# Mutating an antibody Fv against a PH domain of rat FGD4

The target is a pleckstrin homology (PH) domain from rat FYVE, RhoGEF and PH domain-containing protein 4 (FGD4). The binding site comprises its C-terminal helix and the neighboring loops and strands.

Target sequence: NSEVCSFLQYMEKSKPWQKIWCVIPKQDPLVLYMYGAPQDVRAQATIPLLGYIVDDMPKSADLPHSFKLTQSKSVHSFAADSEELKQKWLKIILLAVT

The binder is an antibody Fv with a heavy chain (HC) and a light chain (LC), each numbered sequentially.

Starting design: VH: QVQLQESGPGLVKPSETLSLTCTVSGFLVSKNNWHWVRQAPGKGLEWLGVIMLFGLTEYNTPFTSRLTISVDTSKNQFSLKLSSVTAADTAVYYCARQENRYFGHWGQGTLVTVSS VL: EIVLTQSPDFQSVTPKEKVTITCRASQSVNKFLHWYQQKPDQSPKLLIKHATTLESGIPSRFSGSGSGTDFTLTINSLEAEDAATYYCQQSYGLQFTFGQGTKLEIK

All structures and outcomes here are computational predictions, and none has been confirmed by experiment.

At the start, the second HC loop lies against target helix residues Gln87, Leu90, Lys91 and Leu94, reaching across to target Val54 and Asp56. The third loops of both chains converge on target Leu95. The HC also meets the target's terminal Thr98, while the LC covers the target loop from Lys26 to Pro29. Each step is compared with the incumbent, the best design so far.

## Step 1: HC Phe54Tyr

With HC Phe54Tyr installed, the Fv is predicted to be a far inferior binder. The phenylalanine rests against target Val54, Asp56 and Leu94, whereas the variant cannot be placed reliably on the target. The added hydroxyl may be costly to bury in this partly nonpolar patch. The incumbent stands.

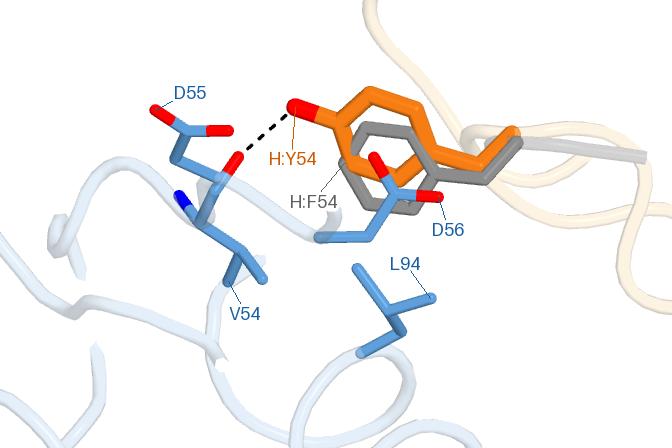
HC Phe54Tyr, with the old side chain in gray, the new one in orange, and target Val54, Asp56 and Leu94 in blue. The close-ups each come from a single predicted structure, whose polar contacts are dashed; the text goes by what most predictions agree on, which may be fewer bonds.

## Step 2: LC Asn30Leu

Predicted affinity improves with LC Asn30Leu. The asparagine's hydrogen bond to the backbone of target Gln27 gives way to packing against target Gln27 and Pro29, whose ring offers leucine a nonpolar surface. Elsewhere, HC Arg101 gains a hydrogen bond to the backbone of target Leu95, while HC Asn33 and Asn100 lose theirs to target Thr98, so the benefit may not be purely local. The mutation is carried forward.

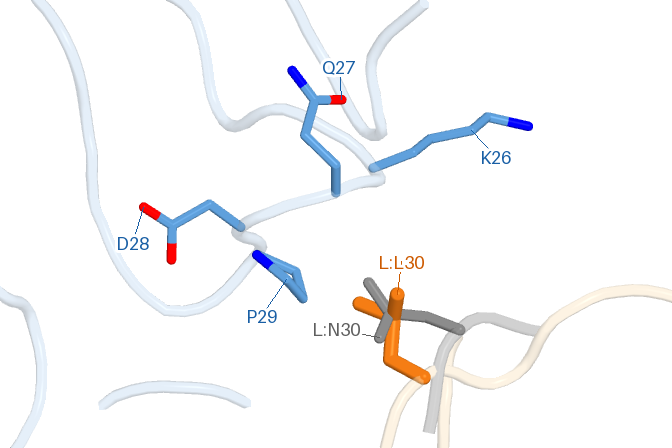
LC Asn30Leu beside target Gln27 and Pro29.

## Step 3: LC Tyr92Leu

The LC Tyr92Leu variant shows a predicted gain in affinity. Tyrosine lies against target Lys26 and hydrogen-bonds to its backbone, while leucine only grazes target Glu3, Lys26, Pro29 and Leu95. These lighter contacts do not explain the gain. The variant becomes the incumbent.

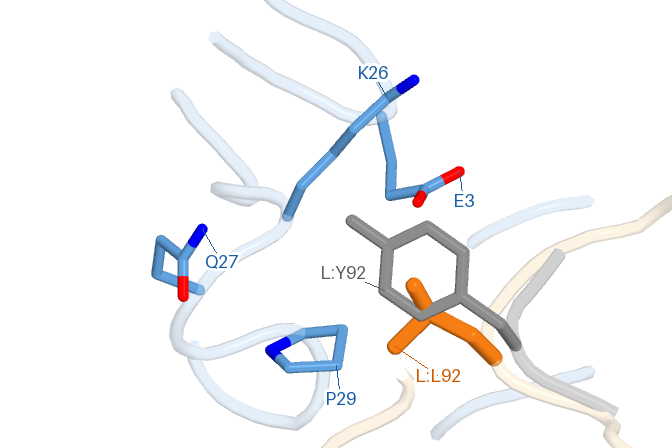
LC Tyr92Leu near target Glu3, Lys26 and Pro29.

## Step 4: HC Asn100Thr

The computed effect of HC Asn100Thr on binding is essentially null. Threonine settles against target Thr98, which asparagine only brushes, but closer contact with the terminus appears insufficient by itself. The mutation is not kept.

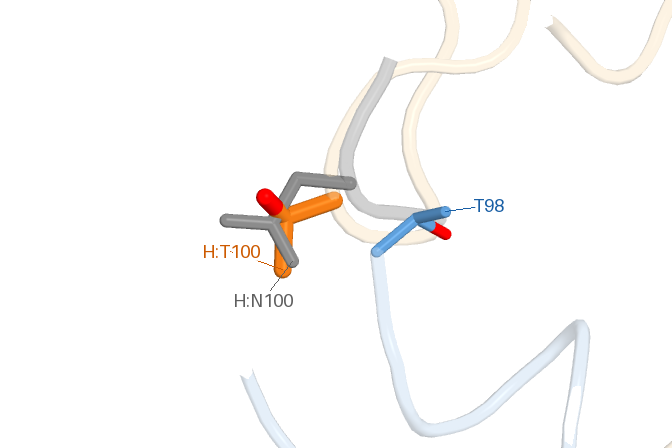
HC Asn100Thr beside target Thr98.

## Step 5: HC Asn33Leu and Leu53Pro, LC Leu92Gln and Gly93Asp

With HC Asn33Leu and Leu53Pro and LC Leu92Gln and Gly93Asp installed, the Fv is predicted to be a roughly equivalent binder. HC position 33 shifts its glancing contact from target Leu94 to Thr98, and HC Pro53 preserves the packing against target Leu94. LC Gln92 hydrogen-bonds to target Glu3 and the backbone of target Lys26, while LC Asp93, like glycine, merely skims target Glu3 and Leu95. LC Leu94 also gains contact with target Leu95. The new hydrogen bonds may only repay the cost of displacing water, or the mutations may offset one another. The incumbent is unchanged.

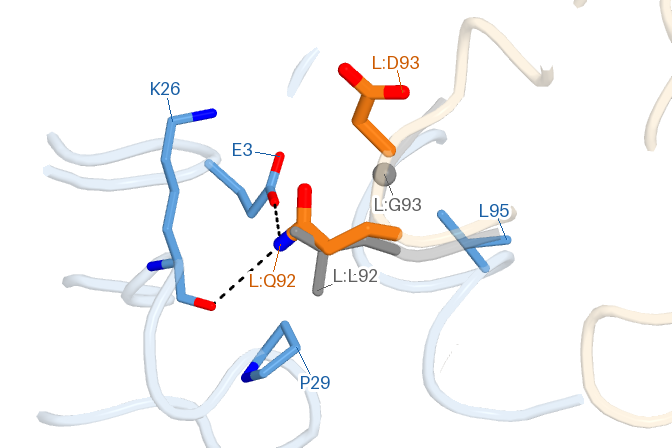
LC Leu92Gln and Gly93Asp with target Glu3, Lys26, Pro29 and Leu95.

## Step 6: LC Leu94Gln

Predicted affinity is compromised by LC Leu94Gln. Leucine sits against target Lys91 and Ile92, and glutamine shifts to target Ile92 and Leu95. HC Asn33 and Val50 gain contacts around the end of the helix, but HC Leu56, HC Arg101 and LC Leu30 lose their packing against target Gln87, Leu95 and Pro29, respectively. A polar amide probably suits this hydrophobic face poorly and unsettles the wider fit. Leucine stays.

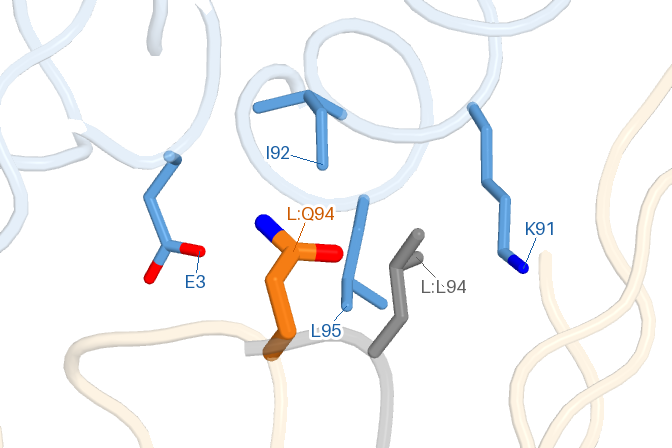
LC Leu94Gln beside target Lys91, Ile92 and Leu95.

## Step 7: HC Leu28Pro, Asn33Leu, Leu53Pro and Asn100Lys

The variant combining HC Leu28Pro, Asn33Leu, Leu53Pro and Asn100Lys shows a predicted gain in affinity. HC position 28 has no persistent target contact before or after. HC Leu33 lightly touches target Leu94, Leu95 and Thr98, where asparagine reaches only the first, and HC Pro53 maintains contact with target Leu94. HC Lys100 turns a marginal contact with target Thr98 into packing.

The prolines may stiffen their loops, and lysine's long side chain may fit the terminus well, but no single mutation can be credited. All four pass into the new incumbent.

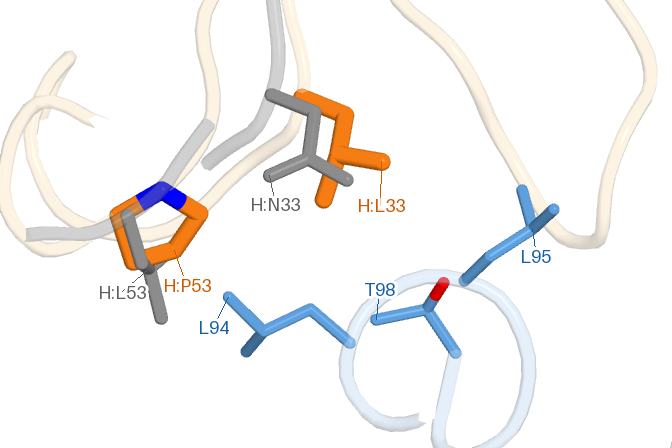
HC Asn33Leu and Leu53Pro with target Leu94, Leu95 and Thr98.

## Step 8: HC Asn32His, Leu33Asn and Lys100Asn, LC Gly93Glu

The computed effect of HC Asn32His, Leu33Asn and Lys100Asn with LC Gly93Glu is strongly unfavorable to binding. HC His32 newly reaches target Thr98. The restored HC Asn33 hydrogen-bonds to that residue and to the backbone of target Leu94, and HC Asn100 replaces lysine's packing on target Thr98 with a bond between backbones, also contacting target Leu50. HC Gln98 and Arg101 add further contacts, and LC position 93 moves its faint touch from target Glu3 and Leu95 to Lys26.

However, LC Leu94 loses its hold on target Lys91 and Ile92. Polar bonds near the terminus plausibly cannot replace that packing, although the responsible mutation is unknown. The set is discarded.

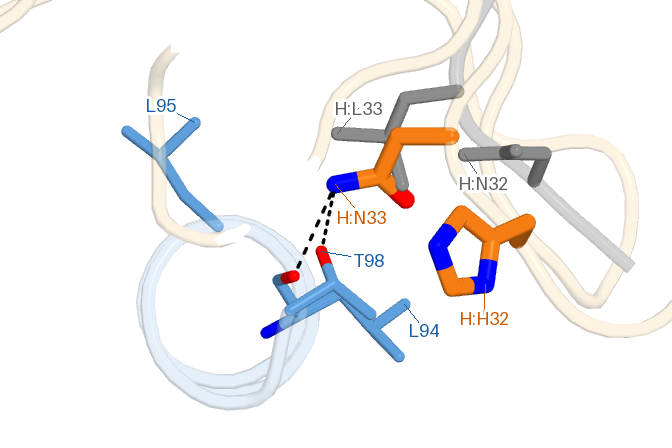
HC Leu33Asn and Asn32His near target Leu94, Leu95 and Thr98.

## Step 9: HC Asn32Ser

With HC Asn32Ser installed, the Fv is expected to bind about equally well. Neither small polar residue engages the target consistently, and asparagine remains.

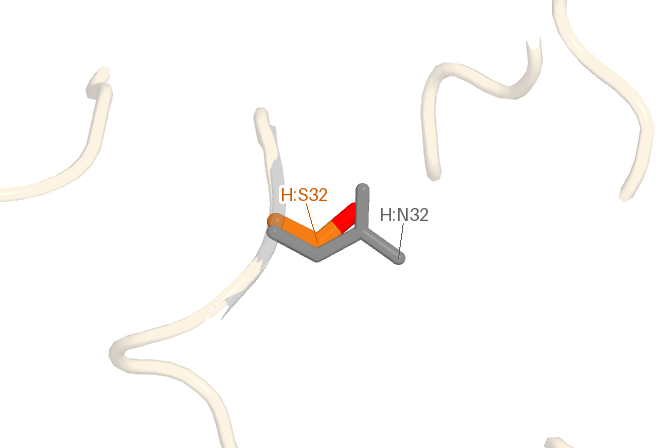
HC Asn32Ser, with no target residue close enough to draw.

## Step 10: HC Phe54Arg

Predicted affinity is severely compromised by HC Phe54Arg. Arginine forms a salt bridge with target Asp56 but gives up the phenyl ring's contacts with target Val54 and Leu94, and HC Pro53 also loses target Leu94. The charge pair appears to be a poor trade for covering these hydrophobic residues. The incumbent stands.

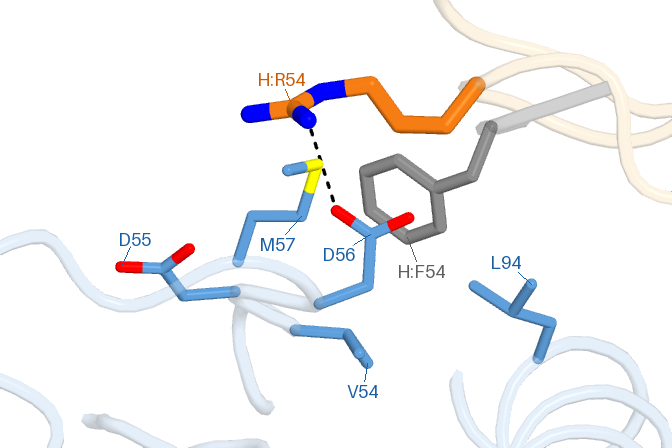
HC Phe54Arg with target Val54, Asp56 and Leu94.

## Step 11: HC Phe54His

The HC Phe54His variant shows a large predicted loss of affinity. Histidine lies against target Asp56 and hydrogen-bonds to it, but the contacts with target Val54 and Leu94 again disappear. Taken with tyrosine and arginine, this suggests that the site needs a nonpolar side chain and that aromaticity alone is insufficient. Phenylalanine is retained.

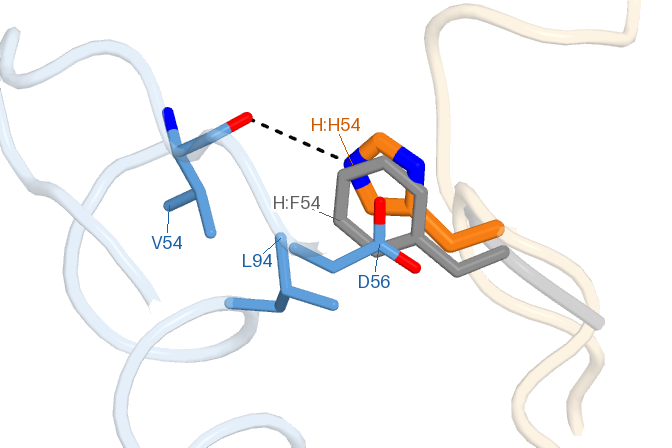
HC Phe54His beside target Val54, Asp56 and Leu94.

## Step 12: HC Glu99Thr

The computed effect of HC Glu99Thr on binding is negligible. Neither residue makes lasting contact with the target. HC Arg101 gains a hydrogen bond to the backbone of target Leu95 without evident benefit, and the mutation is set aside.

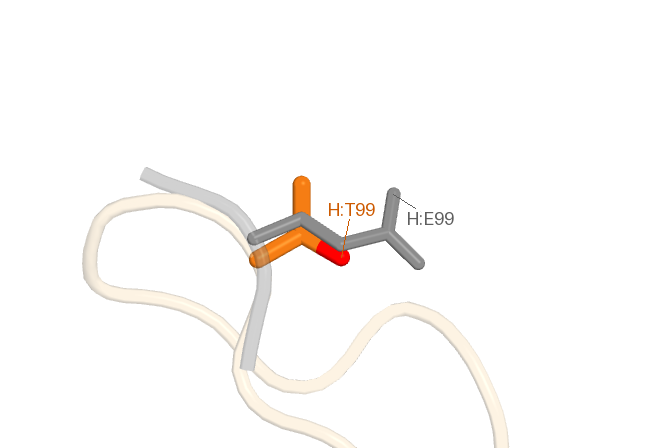
HC Glu99Thr, with no target residue near enough to show.

## Step 13: HC Met52Gln and Glu58Asn, LC Leu92His and Leu94Thr

With HC Met52Gln and Glu58Asn and LC Leu92His and Leu94Thr installed, the Fv is predicted to be a far poorer binder. In the incumbent, HC Met52 covers target Lys91 and Leu94, HC Glu58 forms a salt bridge with target Lys91, and LC Leu94 rests on target Lys91, Ile92 and Leu95. LC Leu92 makes only glancing contacts.

The variant has no reliable placement, so its contacts are unknown. Making several hydrophobic residues polar at once is a plausible cause, but the individual effects cannot be separated. None of these mutations is kept.

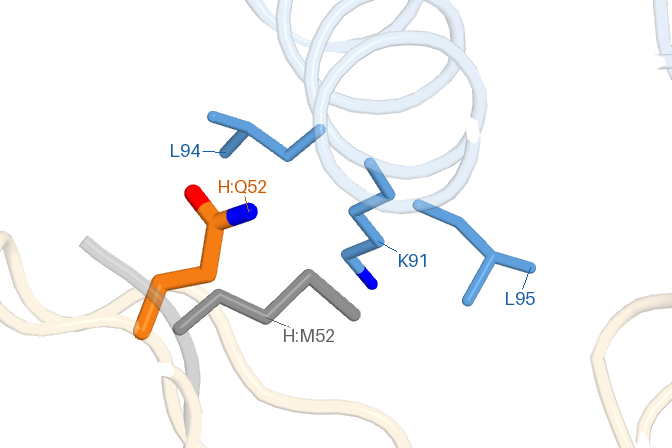
HC Met52Gln, laid onto the earlier design's pose, with target Lys91, Leu94 and Leu95.

## Step 14: HC Glu58Asp

Predicted affinity is essentially unaltered by HC Glu58Asp. The shorter aspartate loses the salt bridge to target Lys91 and finds no other steady partner. The bridge therefore seems to contribute little, as is common when water competes for both charges. Glutamate stays.

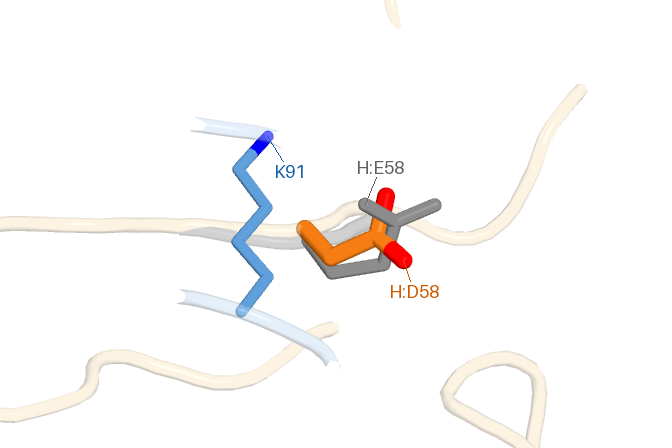
HC Glu58Asp near target Lys91.

## Step 15: LC Leu30Asn

The LC Leu30Asn variant shows approximate parity in predicted affinity. Packing against target Gln27 and Pro29 reverts to a hydrogen bond with the backbone of target Gln27. Leucine's advantage in step 2 thus appears to depend on the surrounding sequence, which has since changed. The incumbent keeps leucine.

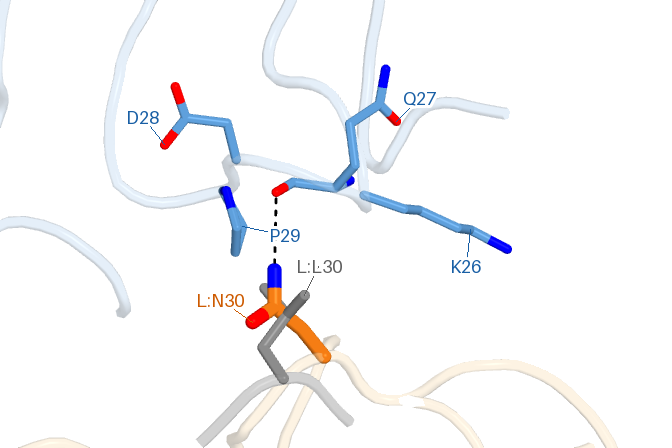
LC Leu30Asn beside target Gln27 and Pro29.

## Step 16: HC Arg101Met

The computed effect of HC Arg101Met on binding is unfavorable. Arginine lies against target Leu95, whereas methionine only brushes target Leu30 and Leu95. New packing between LC Leu92 and target Pro29 does not compensate. Reach and shape may matter more here than hydrophobicity, and arginine is retained.

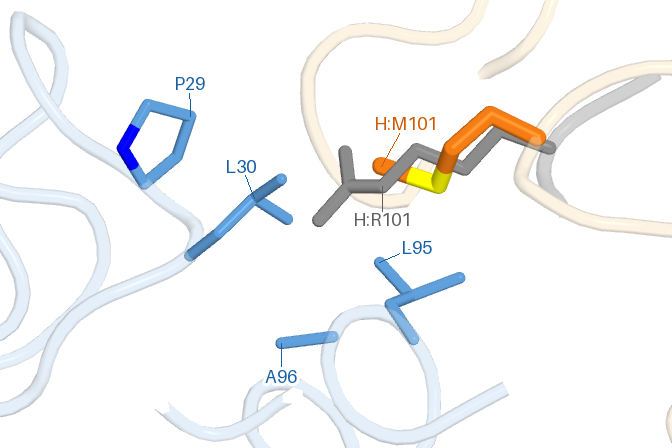
HC Arg101Met with target Pro29, Leu30, Leu95 and Ala96.

## The final design

The best design is the incumbent from step 7, carrying HC Leu28Pro, Asn33Leu, Leu53Pro and Asn100Lys with LC Asn30Leu and Tyr92Leu. It is predicted to bind far better than the starting Fv, and its interface is modelled with confidence.

Final design: VH: QVQLQESGPGLVKPSETLSLTCTVSGFPVSKNLWHWVRQAPGKGLEWLGVIMPFGLTEYNTPFTSRLTISVDTSKNQFSLKLSSVTAADTAVYYCARQEKRYFGHWGQGTLVTVSS VL: EIVLTQSPDFQSVTPKEKVTITCRASQSVLKFLHWYQQKPDQSPKLLIKHATTLESGIPSRFSGSGSGTDFTLTINSLEAEDAATYYCQQSLGLQFTFGQGTKLEIK

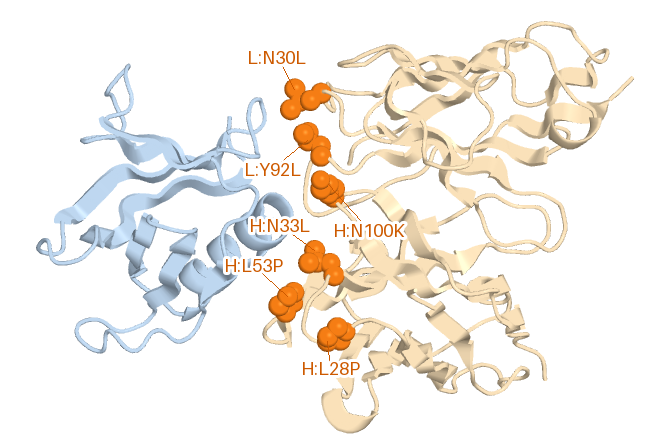
The final complex, with the target in pale blue, the binder in pale orange and the side chains that differ from the start as orange spheres.

## What this target wants from a binder

The predictions favor close, largely nonpolar packing on and beside the terminal helix. The clearest preferences are phenylalanine at HC 54, spanning target Val54 and Leu94, leucine at LC 94 against target Lys91, Ile92 and Leu95, and a long arginine at HC 101 against target Leu95. HC Met52, HC Leu56 and LC Phe96 complete the helix contact, and LC Phe32 covers target Pro29 and Leu30, although none of these is tested alone.

At the edges, the predictions favor leucine over tyrosine at LC 92 and, depending on context, leucine at LC 30. HC Pro28, Leu33, Pro53 and Lys100 are favored as a group, while HC 32, 58 and 99 tolerate the single mutations tried.

The main thing to avoid is trading packing for polar interactions, especially at HC 54 and LC 94. Variants that give up packing there are predicted to bind more weakly even when they gain hydrogen bonds or a salt bridge.